Changing a helical minibinder against a TfoX N-terminal domain

The target was a TfoX N-terminal domain-containing protein from the Microgenomates group, and the sequence used here may represent just one domain of it.

Target sequence: MAKDSGFHEYVMNEVLREIPGVTSRPMFGDWGIYQGGLFFALIADARLYFKVGETNKADYESAGSEPFVYKGRDGKAMTMAYWELPAEVIDNPTQVRSWVEKSVEVARKAKKR

Starting binder sequence: GVSNEALRRIRRRMRELRAAASDLAAARRAGEKLIRVGEKYLDEDEIAMMRASFYRYAANETVSDYLEFADELEEVVDDIERENNQ

A model of the two together, with the target as the first chain:
């Protein structure tokens, strides 16, 4: 599986440019994205997914987004609680900041459990 | 964070996977054991990405795919180790 370094660079240097404390880690041909050590987003197959929980799921459903799907054991479709960021949000820096904040808060609450 | 001792345990299982790659059934079992070791140390979302990657590679049932998974995991482990040593 080949890395897509062009989309990764676009996400880190343009989409998330103004978000403080954002880092990434290579993750099995894809990328994990963190703020302050909290895993809140991922890149897979040149698509950007944000962490979704009870407080922000309606935003993604209303935009017609879908969760990240992968094949698990025995080829069954599995999902992560990460949904593709809508294109209209990616193009709007104010919205990007707002949606990052919600996903980071979801990630923060999950860590406290 | 993932301690350097945890990284050494993960690296040991990676070596077992590479050594088993010529026997596909053994390689699958070693990879599944490696995932269980990772579950002890990695963040829940990180381990989900590891599982996704492993089963994607394992579906092809080839030696080169198991070796590629091991190489990609090594990149993750090396990155964590660098972070630990800062």
């Amino acid at each position: 599986m080949a890395k897509d370094s062009g989309f990764h660079e676009y996400v880190m240097n343009e989409v998330l440019r103004e978000i403080p404390g954002v880092t990434s880690r290579p993750m099995f041909g894809d990328w994990g994205i963190y703020q302050g050590g909290l895993f809140f987003a991922l890149i897979a197959d040149a698509r950007l997914y944000f962490k979704v929980g009870e407080t922000n799921k309606a935003d993604y459903e209303s935009a017609g987004s879908e969760p990240f799907v992968y094949k698990g054991r025995d080829g069954k479709a599995m999902t992560m609680a990460y949904w593709e960021l809508p294109a209209e949000v990616i193009d709007n820096p104010t919205q990007v900041r707002s949606w990052v904040e919600k996903s980071v808060e979801v990630a923060r609450k999950a860590k406290k459990r | 964070g993932v301690s350097n001792e945890a990284l050494r345990r993960i690296r040991r299982r990676m070596r077992e996977l590479r050594a088993a790659a010529s026997d596909l059934a053994a390689a699958r079992r070693a990879g599944e054991k490696l995932i269980r070791v990772g579950e002890k140390y990695l963040d829940e979302d990180e381990i989900a990405m590891m599982r996704a990657s492993f089963y994607r590679y394992a579906a092809n049932e080839t030696v080169s795919d198991y070796l590629e998974f091991a190489d990609e995991l090594e990149e993750v482990v090396d990155d964590i180790e660098r972070e630990n040593n800062q």

The site spanned several strands and their neighboring loops. It offered hydrophobic side chains, including Met27, Phe28, Phe39, Leu42, Tyr70 and Met80, among charged ones such as Arg25, Asp30, Lys51, Arg73 and Asp74. The starting binder, 86 residues long, met this surface mainly with its third and fourth helices.

All the complexes described here were modeled, so every structure and binding outcome is a prediction rather than a measurement. Each variant was compared with the reference, meaning the best design up to that point, which at first was the starting binder.

1. Changing Met49 to Leu in the binder's third helix was predicted to diminish binding greatly. Methionine had lain against the target's Met27, Phe39, Leu42 and Met80. Leucine kept most of these neighbors and met Asp30, but no longer reached Met80, while the binder's fourth helix lost contacts with target Phe28 and Arg25. Leucine is also hydrophobic, but shorter and branched, so reach and flexibility may have mattered here. Met49 was retained.

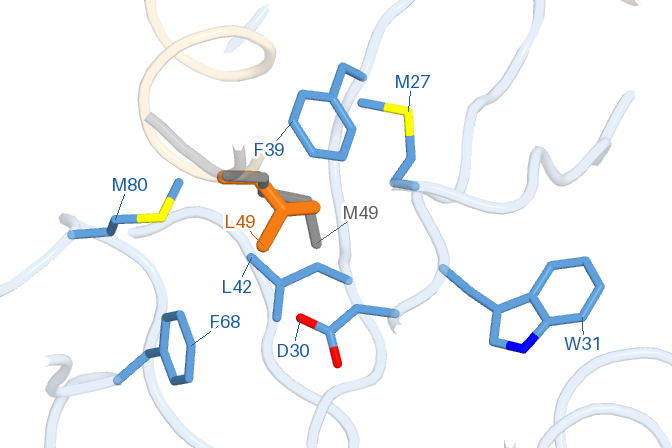
Binder Met49 to Leu is shown with the old side chain in gray, the new one in orange and target residues, including Met27, Phe39, Leu42 and Met80, in blue. Here and below, any dashes link polar atoms that lie close in one sampled model; some don't hold up in repeat predictions, and the text doesn't count them.

2. With Phe69 changed to Tyr in the fourth helix, the binder was far less likely to bind, by the model. Phenylalanine had rested against target Phe28, but the variant could not be placed reliably, leaving no new contacts to interpret. Tyrosine adds only a hydroxyl, which may have been hard to accommodate in nonpolar surroundings. The reference stood.

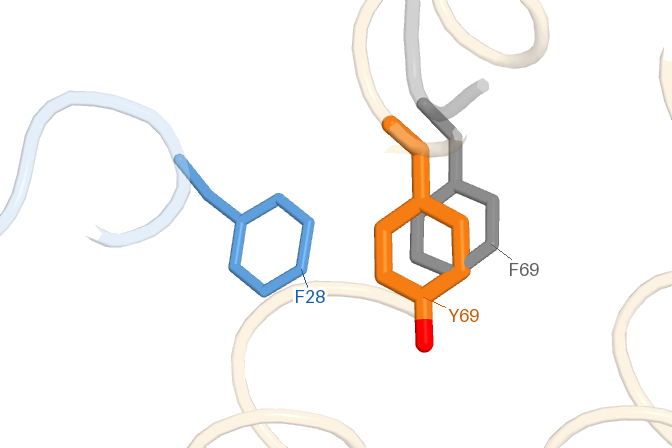
Binder Phe69 to Tyr is shown near target Phe28.

3. The calculation strongly disfavored Glu46 to Gly, in the third helix, together with Asp79 to Tyr, in the fourth. Both acids had formed salt bridges with target Arg25, and Glu46 had also touched Met27 and Phe39 and hydrogen-bonded to Tyr34. No dependable complex emerged for the variant. Glycine removes a side chain and tends to weaken helices, while tyrosine replaces a small charge with a bulky ring, so either could have been responsible. Neither was kept.

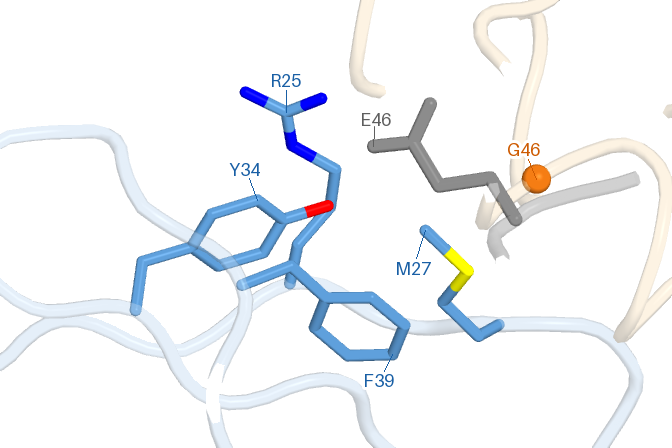
Binder Glu46 to Gly is shown with target Arg25, Met27, Tyr34 and Phe39.

4. Tyr57 to Arg, in the third helix, was predicted to boost binding. The tyrosine had only grazed target Met1, and the arginine made no lasting contact with the target, so the contacts did not explain the gain. Arginine suits helices and exposure to water, which may have helped the binder itself. This variant became the reference.

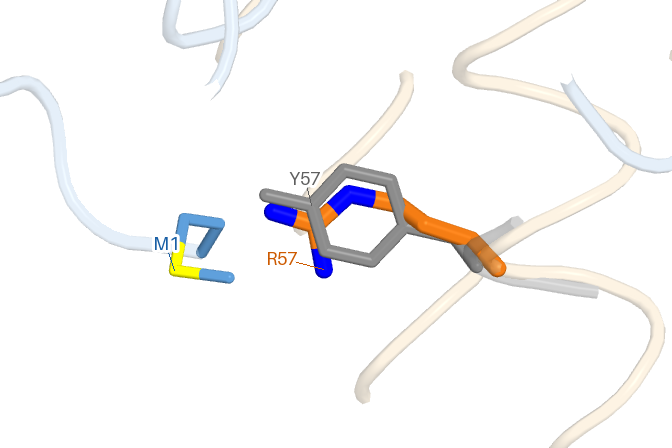
Binder Tyr57 to Arg is shown with target Met1.

5. Ile80 to Met and Glu83 to Arg, both in the fourth helix, together made the binder more likely to bind, by the model. Ile80 had touched target Arg25, and Glu83 had formed a salt bridge with it. The new methionine had no consistent target partner, while Arg83 lay against Arg25 despite their like charges. Elsewhere, binder Ser53 gained a hydrogen bond to the backbone of target Phe28, and binder Asp79 traded packing on Arg25 for Pro26. These adjustments may have outweighed the lost charge pairing, but neither change could be credited alone. Both were carried forward.

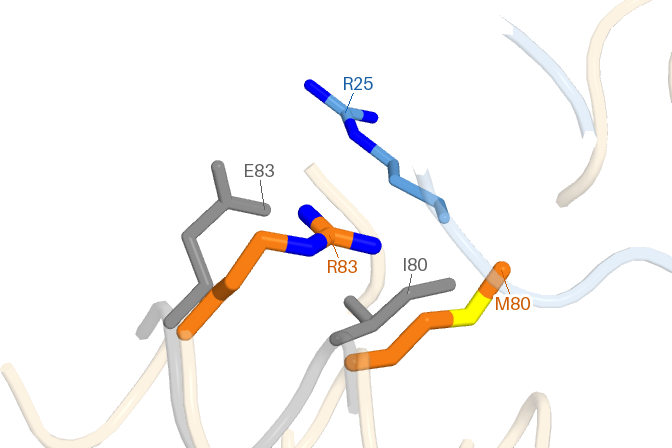
Binder Ile80 to Met and Glu83 to Arg are shown beside target Arg25.

6. Pairing Phe69 to Glu with Asp79 to Asn, again in the fourth helix, was predicted to diminish binding sharply. Phe69 had by now only brushed target Phe28. Glutamate packed against that ring, whereas Asn79 gave up the aspartate's contact with target Pro26. The binder shifted, and its Glu72 lost contact with Phe28. A charge beside an aromatic ring may have been a poor fit, though the two changes could not be separated. Both were dropped.

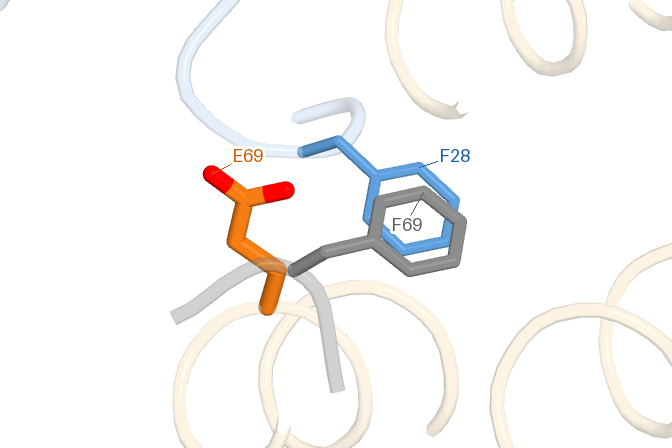
Binder Phe69 to Glu is shown near target Phe28, with the old binder overlaid on the new pose.

7. Glu61 to Phe, in the loop between the third and fourth helices, was heavily disfavored by the calculation. Neither side chain held a contact with the target, so there was no direct explanation. The binder nevertheless moved, bringing its Arg36 near the like-charged target Arg73 and separating its Glu72 from target Gly29. A hydrophobic ring may have disturbed the loop that positioned the helices. Glu61 stayed.

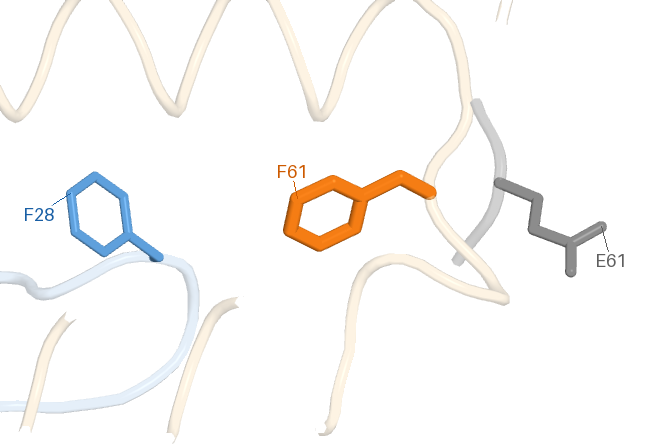
Binder Glu61 to Phe is shown with target Phe28, the old binder having been superimposed on the new pose.

8. A variant combining Ala48 to Ser and Ala52 to Leu in the third helix was less likely to bind, by the model. Serine preserved the contact with target Met80, and leucine kept the one with Tyr70 while also reaching Phe68. Binder Asp45, however, lost touch with target Met80. Serine is more polar and less suited to a helix than alanine, and leucine may have crowded a close approach, but their effects were not isolated. Both alanines remained.

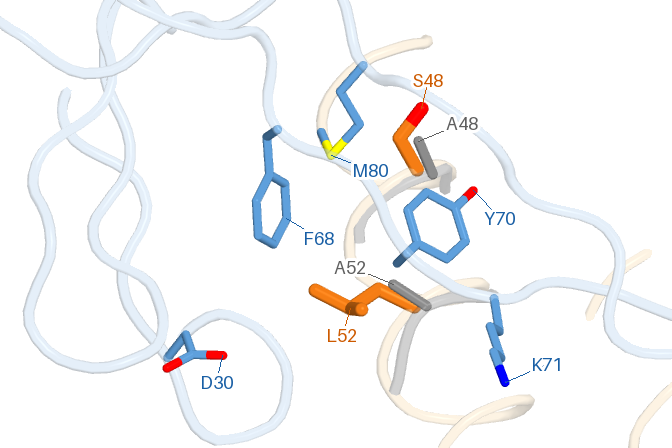
Binder Ala48 to Ser and Ala52 to Leu are shown against target Phe68, Tyr70 and Met80.

9. Arg28 to Tyr in the second helix, made with Asp45 to Lys in the third, was predicted to diminish binding severely. Binder position 28 was marginal in both designs, skimming target Arg73 before and Lys71 after. Asp45 had formed a salt bridge with target Lys51 and a hydrogen bond with Tyr82, and had packed against Phe39, Met80 and Tyr82. Lysine retained only Phe39. Reversing the charge opposite Lys51 seemed the likelier cause, although it was not tested alone. The reference was unchanged.

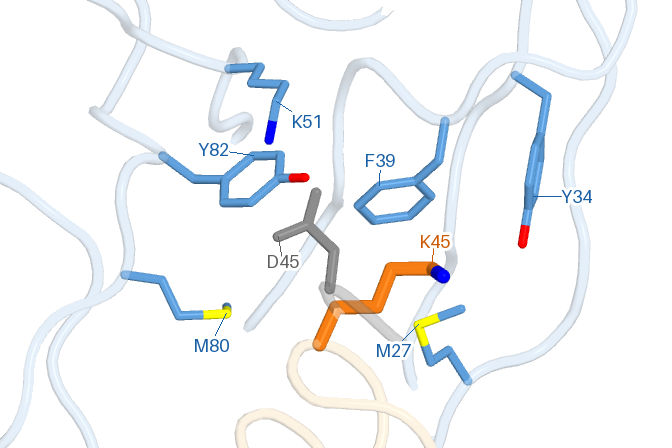
Binder Asp45 to Lys is shown among target Phe39, Lys51, Met80 and Tyr82.

10. The calculation neither favored nor disfavored Ala48 to Val in the third helix. Valine touched target Met80, as alanine had, and extended to Tyr70, while binder Asp43 gained a salt bridge with target Lys111. There was apparently room for a slightly larger nonpolar group, but the added contacts brought no clear predicted benefit. Ala48 was kept.

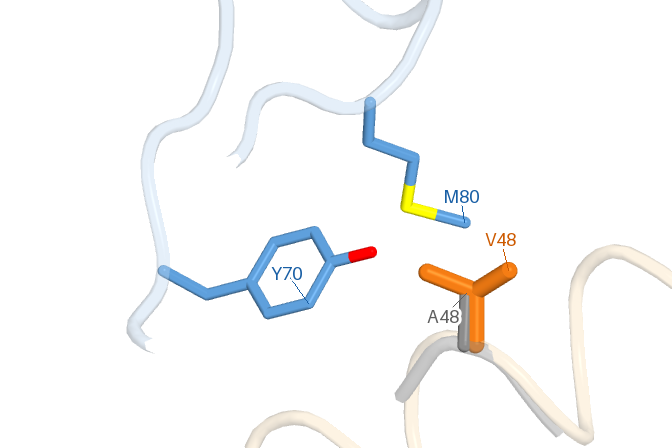
Binder Ala48 to Val is shown with target Tyr70 and Met80.

11. Tyr55 to Arg, in the third helix, left the binder much less likely to bind, by the model. Tyrosine had lain across target Gly72 and Arg73. Arginine touched the same residues but put a positive charge beside Arg73, and the binder shifted, its Glu46 losing target Met27. A neutral ring probably suited this spot better, since it could lie flat on glycine and alongside arginine without repulsion. Tyr55 was retained.

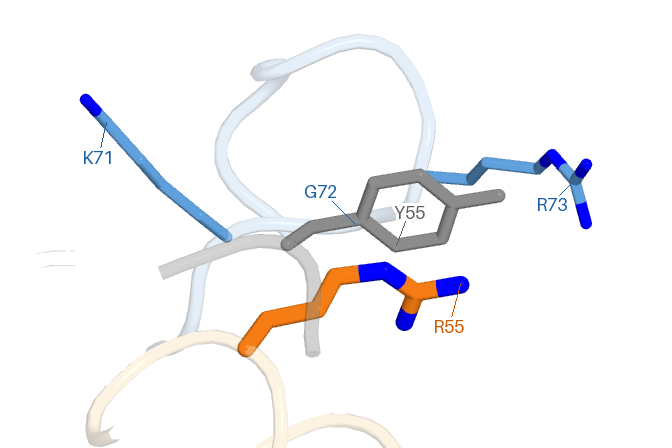
Binder Tyr55 to Arg is shown beside target Lys71, Gly72 and Arg73.

12. Arg83 to Trp, in the fourth helix, was disfavored by the calculation. Arginine had packed against target Arg25, which tryptophan scarcely reached. Binder Asp79 regained a salt bridge with Arg25, but the hydrogen bond from binder Ser53 to the target backbone disappeared. Removing the like charge was evidently not enough, perhaps because a flexible side chain fitted this edge better than a rigid ring. Arg83 stayed.

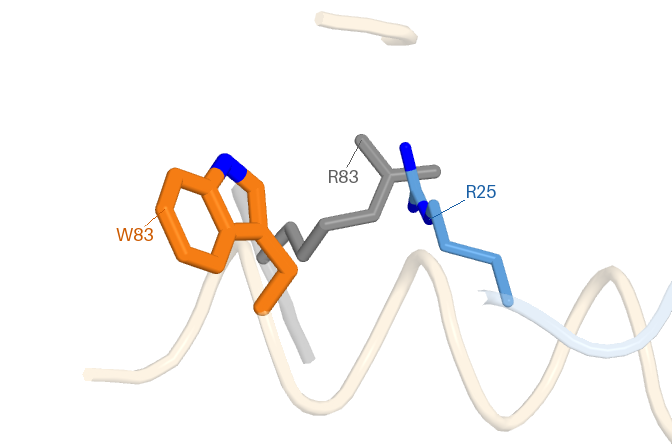
Binder Arg83 to Trp is shown next to target Arg25.

13. Glu46 to Val and Met50 to Phe, both in the third helix, were predicted to leave binding about the same. Valine gave up the hydrogen bond to target Tyr34 but kept Met27 and Phe39 and added Phe28. Phenylalanine rested on target Phe28, as methionine had. Nonpolar packing may therefore have substituted for the polar bond, at least in this combination. The pair was not adopted.

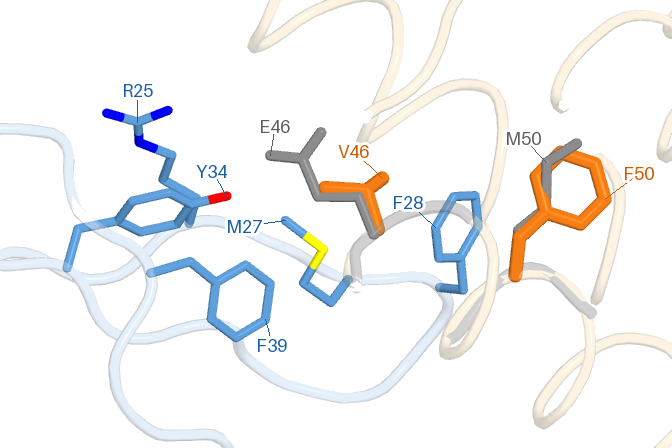
Binder Glu46 to Val and Met50 to Phe are shown with target Met27, Phe28, Tyr34 and Phe39.

14. By the model, Val76 to Ile in the fourth helix made the binder far less likely to bind. Isoleucine kept valine's contacts with target Met27 and Phe28 and also reached Arg25. Binder Glu46 and Asp79 recovered salt bridges with Arg25, but the helix lost its packing against target Pro26 and Gly29. One extra methylene may have been enough to unseat a snug fit. Val76 remained.

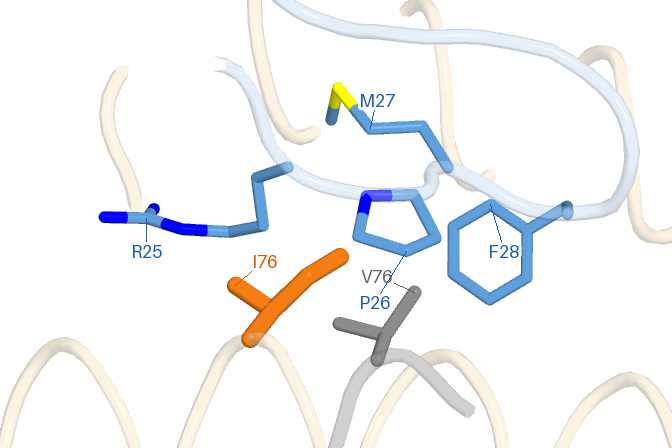
Binder Val76 to Ile is shown against target Arg25, Pro26, Met27 and Phe28.

15. Met49 to Arg with Arg51 to Tyr, both in the third helix, was about as likely to bind as the reference, by the model. Arg49 lost target Phe39 and Leu42 but still reached Met27 and Met80, and it formed a salt bridge with Asp30. Binder position 51 only skimmed target Tyr70 and Lys71 with either side chain. Unlike the earlier leucine, arginine is long and unbranched near the backbone, consistent with a need for reach at position 49, though Tyr51 could have contributed. The reference stood.

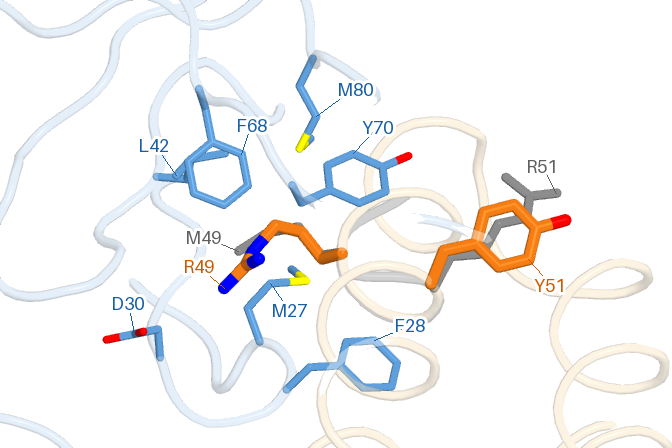
Binder Met49 to Arg and Arg51 to Tyr are shown with target Met27, Asp30, Leu42, Tyr70 and Met80.

16. The calculation favored Ala59 to Pro, in the loop after the third helix. Alanine had had no steady partner, whereas proline packed against target Asp74, and the backbone of neighboring binder Ala58 gained a hydrogen bond to target Lys71. Proline restricts the backbone and may have held the loop in a shape suited to this edge. That apparently outweighed the loss of binder Met49's contact with target Phe39 and of binder Ser53's hydrogen bond. This variant became the reference.

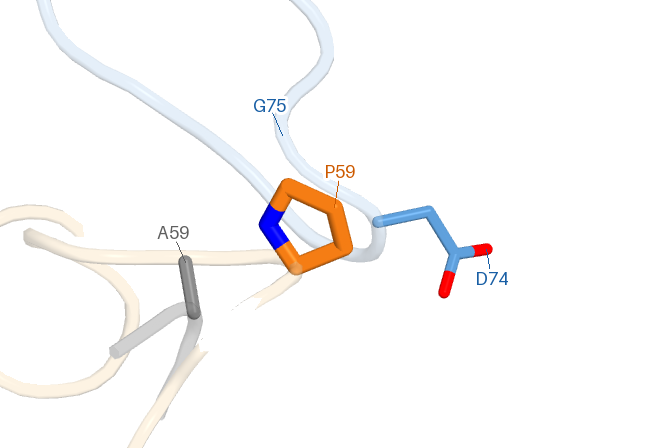
Binder Ala59 to Pro is shown near target Asp74 and Gly75, with the old binder overlaid on the new pose.

17. Phe69 to Tyr, now made in the fourth helix of the new reference, was predicted to diminish binding greatly. Phenylalanine no longer held a steady target contact, while tyrosine touched target Phe28 and Gly29. The binder shifted, and its Leu42 and Glu46 came away from target Phe28 and Met27, respectively. Since every variant altering position 69 had fared poorly, Phe69 may have supported the binder's own packing beside the interface. It was retained.

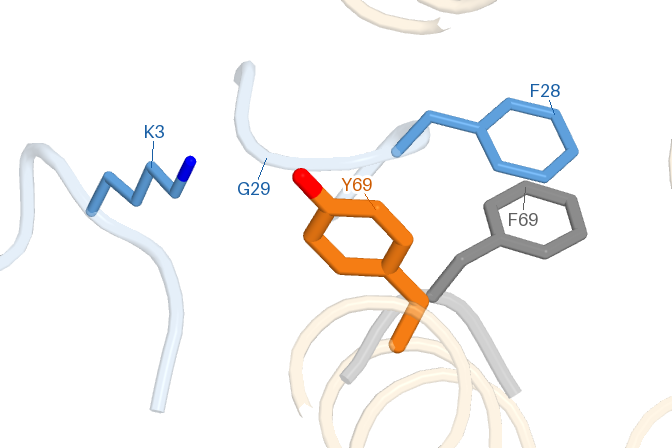
Binder Phe69 to Tyr is shown with target Lys3, Phe28 and Gly29, the old binder having been laid onto the new pose.

The best design overall was variant 16, carrying Tyr57 to Arg, Ala59 to Pro, Ile80 to Met and Glu83 to Arg. It was far more likely to bind than the starting design, by the model, and its interface was predicted with confidence.

Final binder sequence: GVSNEALRRIRRRMRELRAAASDLAAARRAGEKLIRVGEKYLDEDEIAMMRASFYRRAPNETVSDYLEFADELEEVVDDMERRNNQ

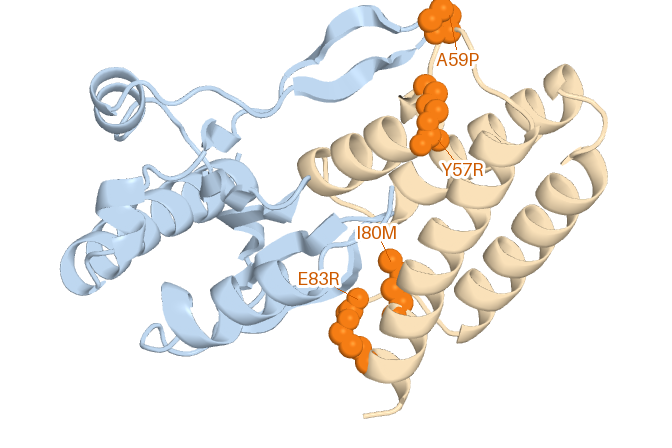
The whole final complex is shown with the target in pale blue, the binder in pale orange and the side chains that differ from the start as orange spheres.

Taken together, the predictions favored a close, largely nonpolar fit around target Met27 and Phe28, supplied by binder Met49, Met50, Leu73 and Val76. Position 49 appeared to need a long, flexible side chain reaching target Met80, and position 76 the compact size of valine. Around this center, the favored designs kept acidic Asp45 opposite target Lys51 and Tyr82, aromatic Tyr55 over target Gly72 and Arg73, and small residues at binder positions 48 and 52. Binder position 46 accepted glutamate or, alongside Phe50, valine, both packing on target Met27 and Phe39. At the edges, the predictions favored binder Pro59 against target Asp74, Arg57, and Met80 paired with Arg83.

The changes to avoid, by the same calculations, were leucine at binder position 49, isoleucine at 76, arginine at 55, tryptophan at 83 and probably lysine at 45. Replacing Phe69 or putting phenylalanine in place of Glu61 was also disfavored, although neither original residue needed to touch the target steadily. Extra contacts and salt bridges did not reliably boost predicted binding, and often came with losses elsewhere in the fit.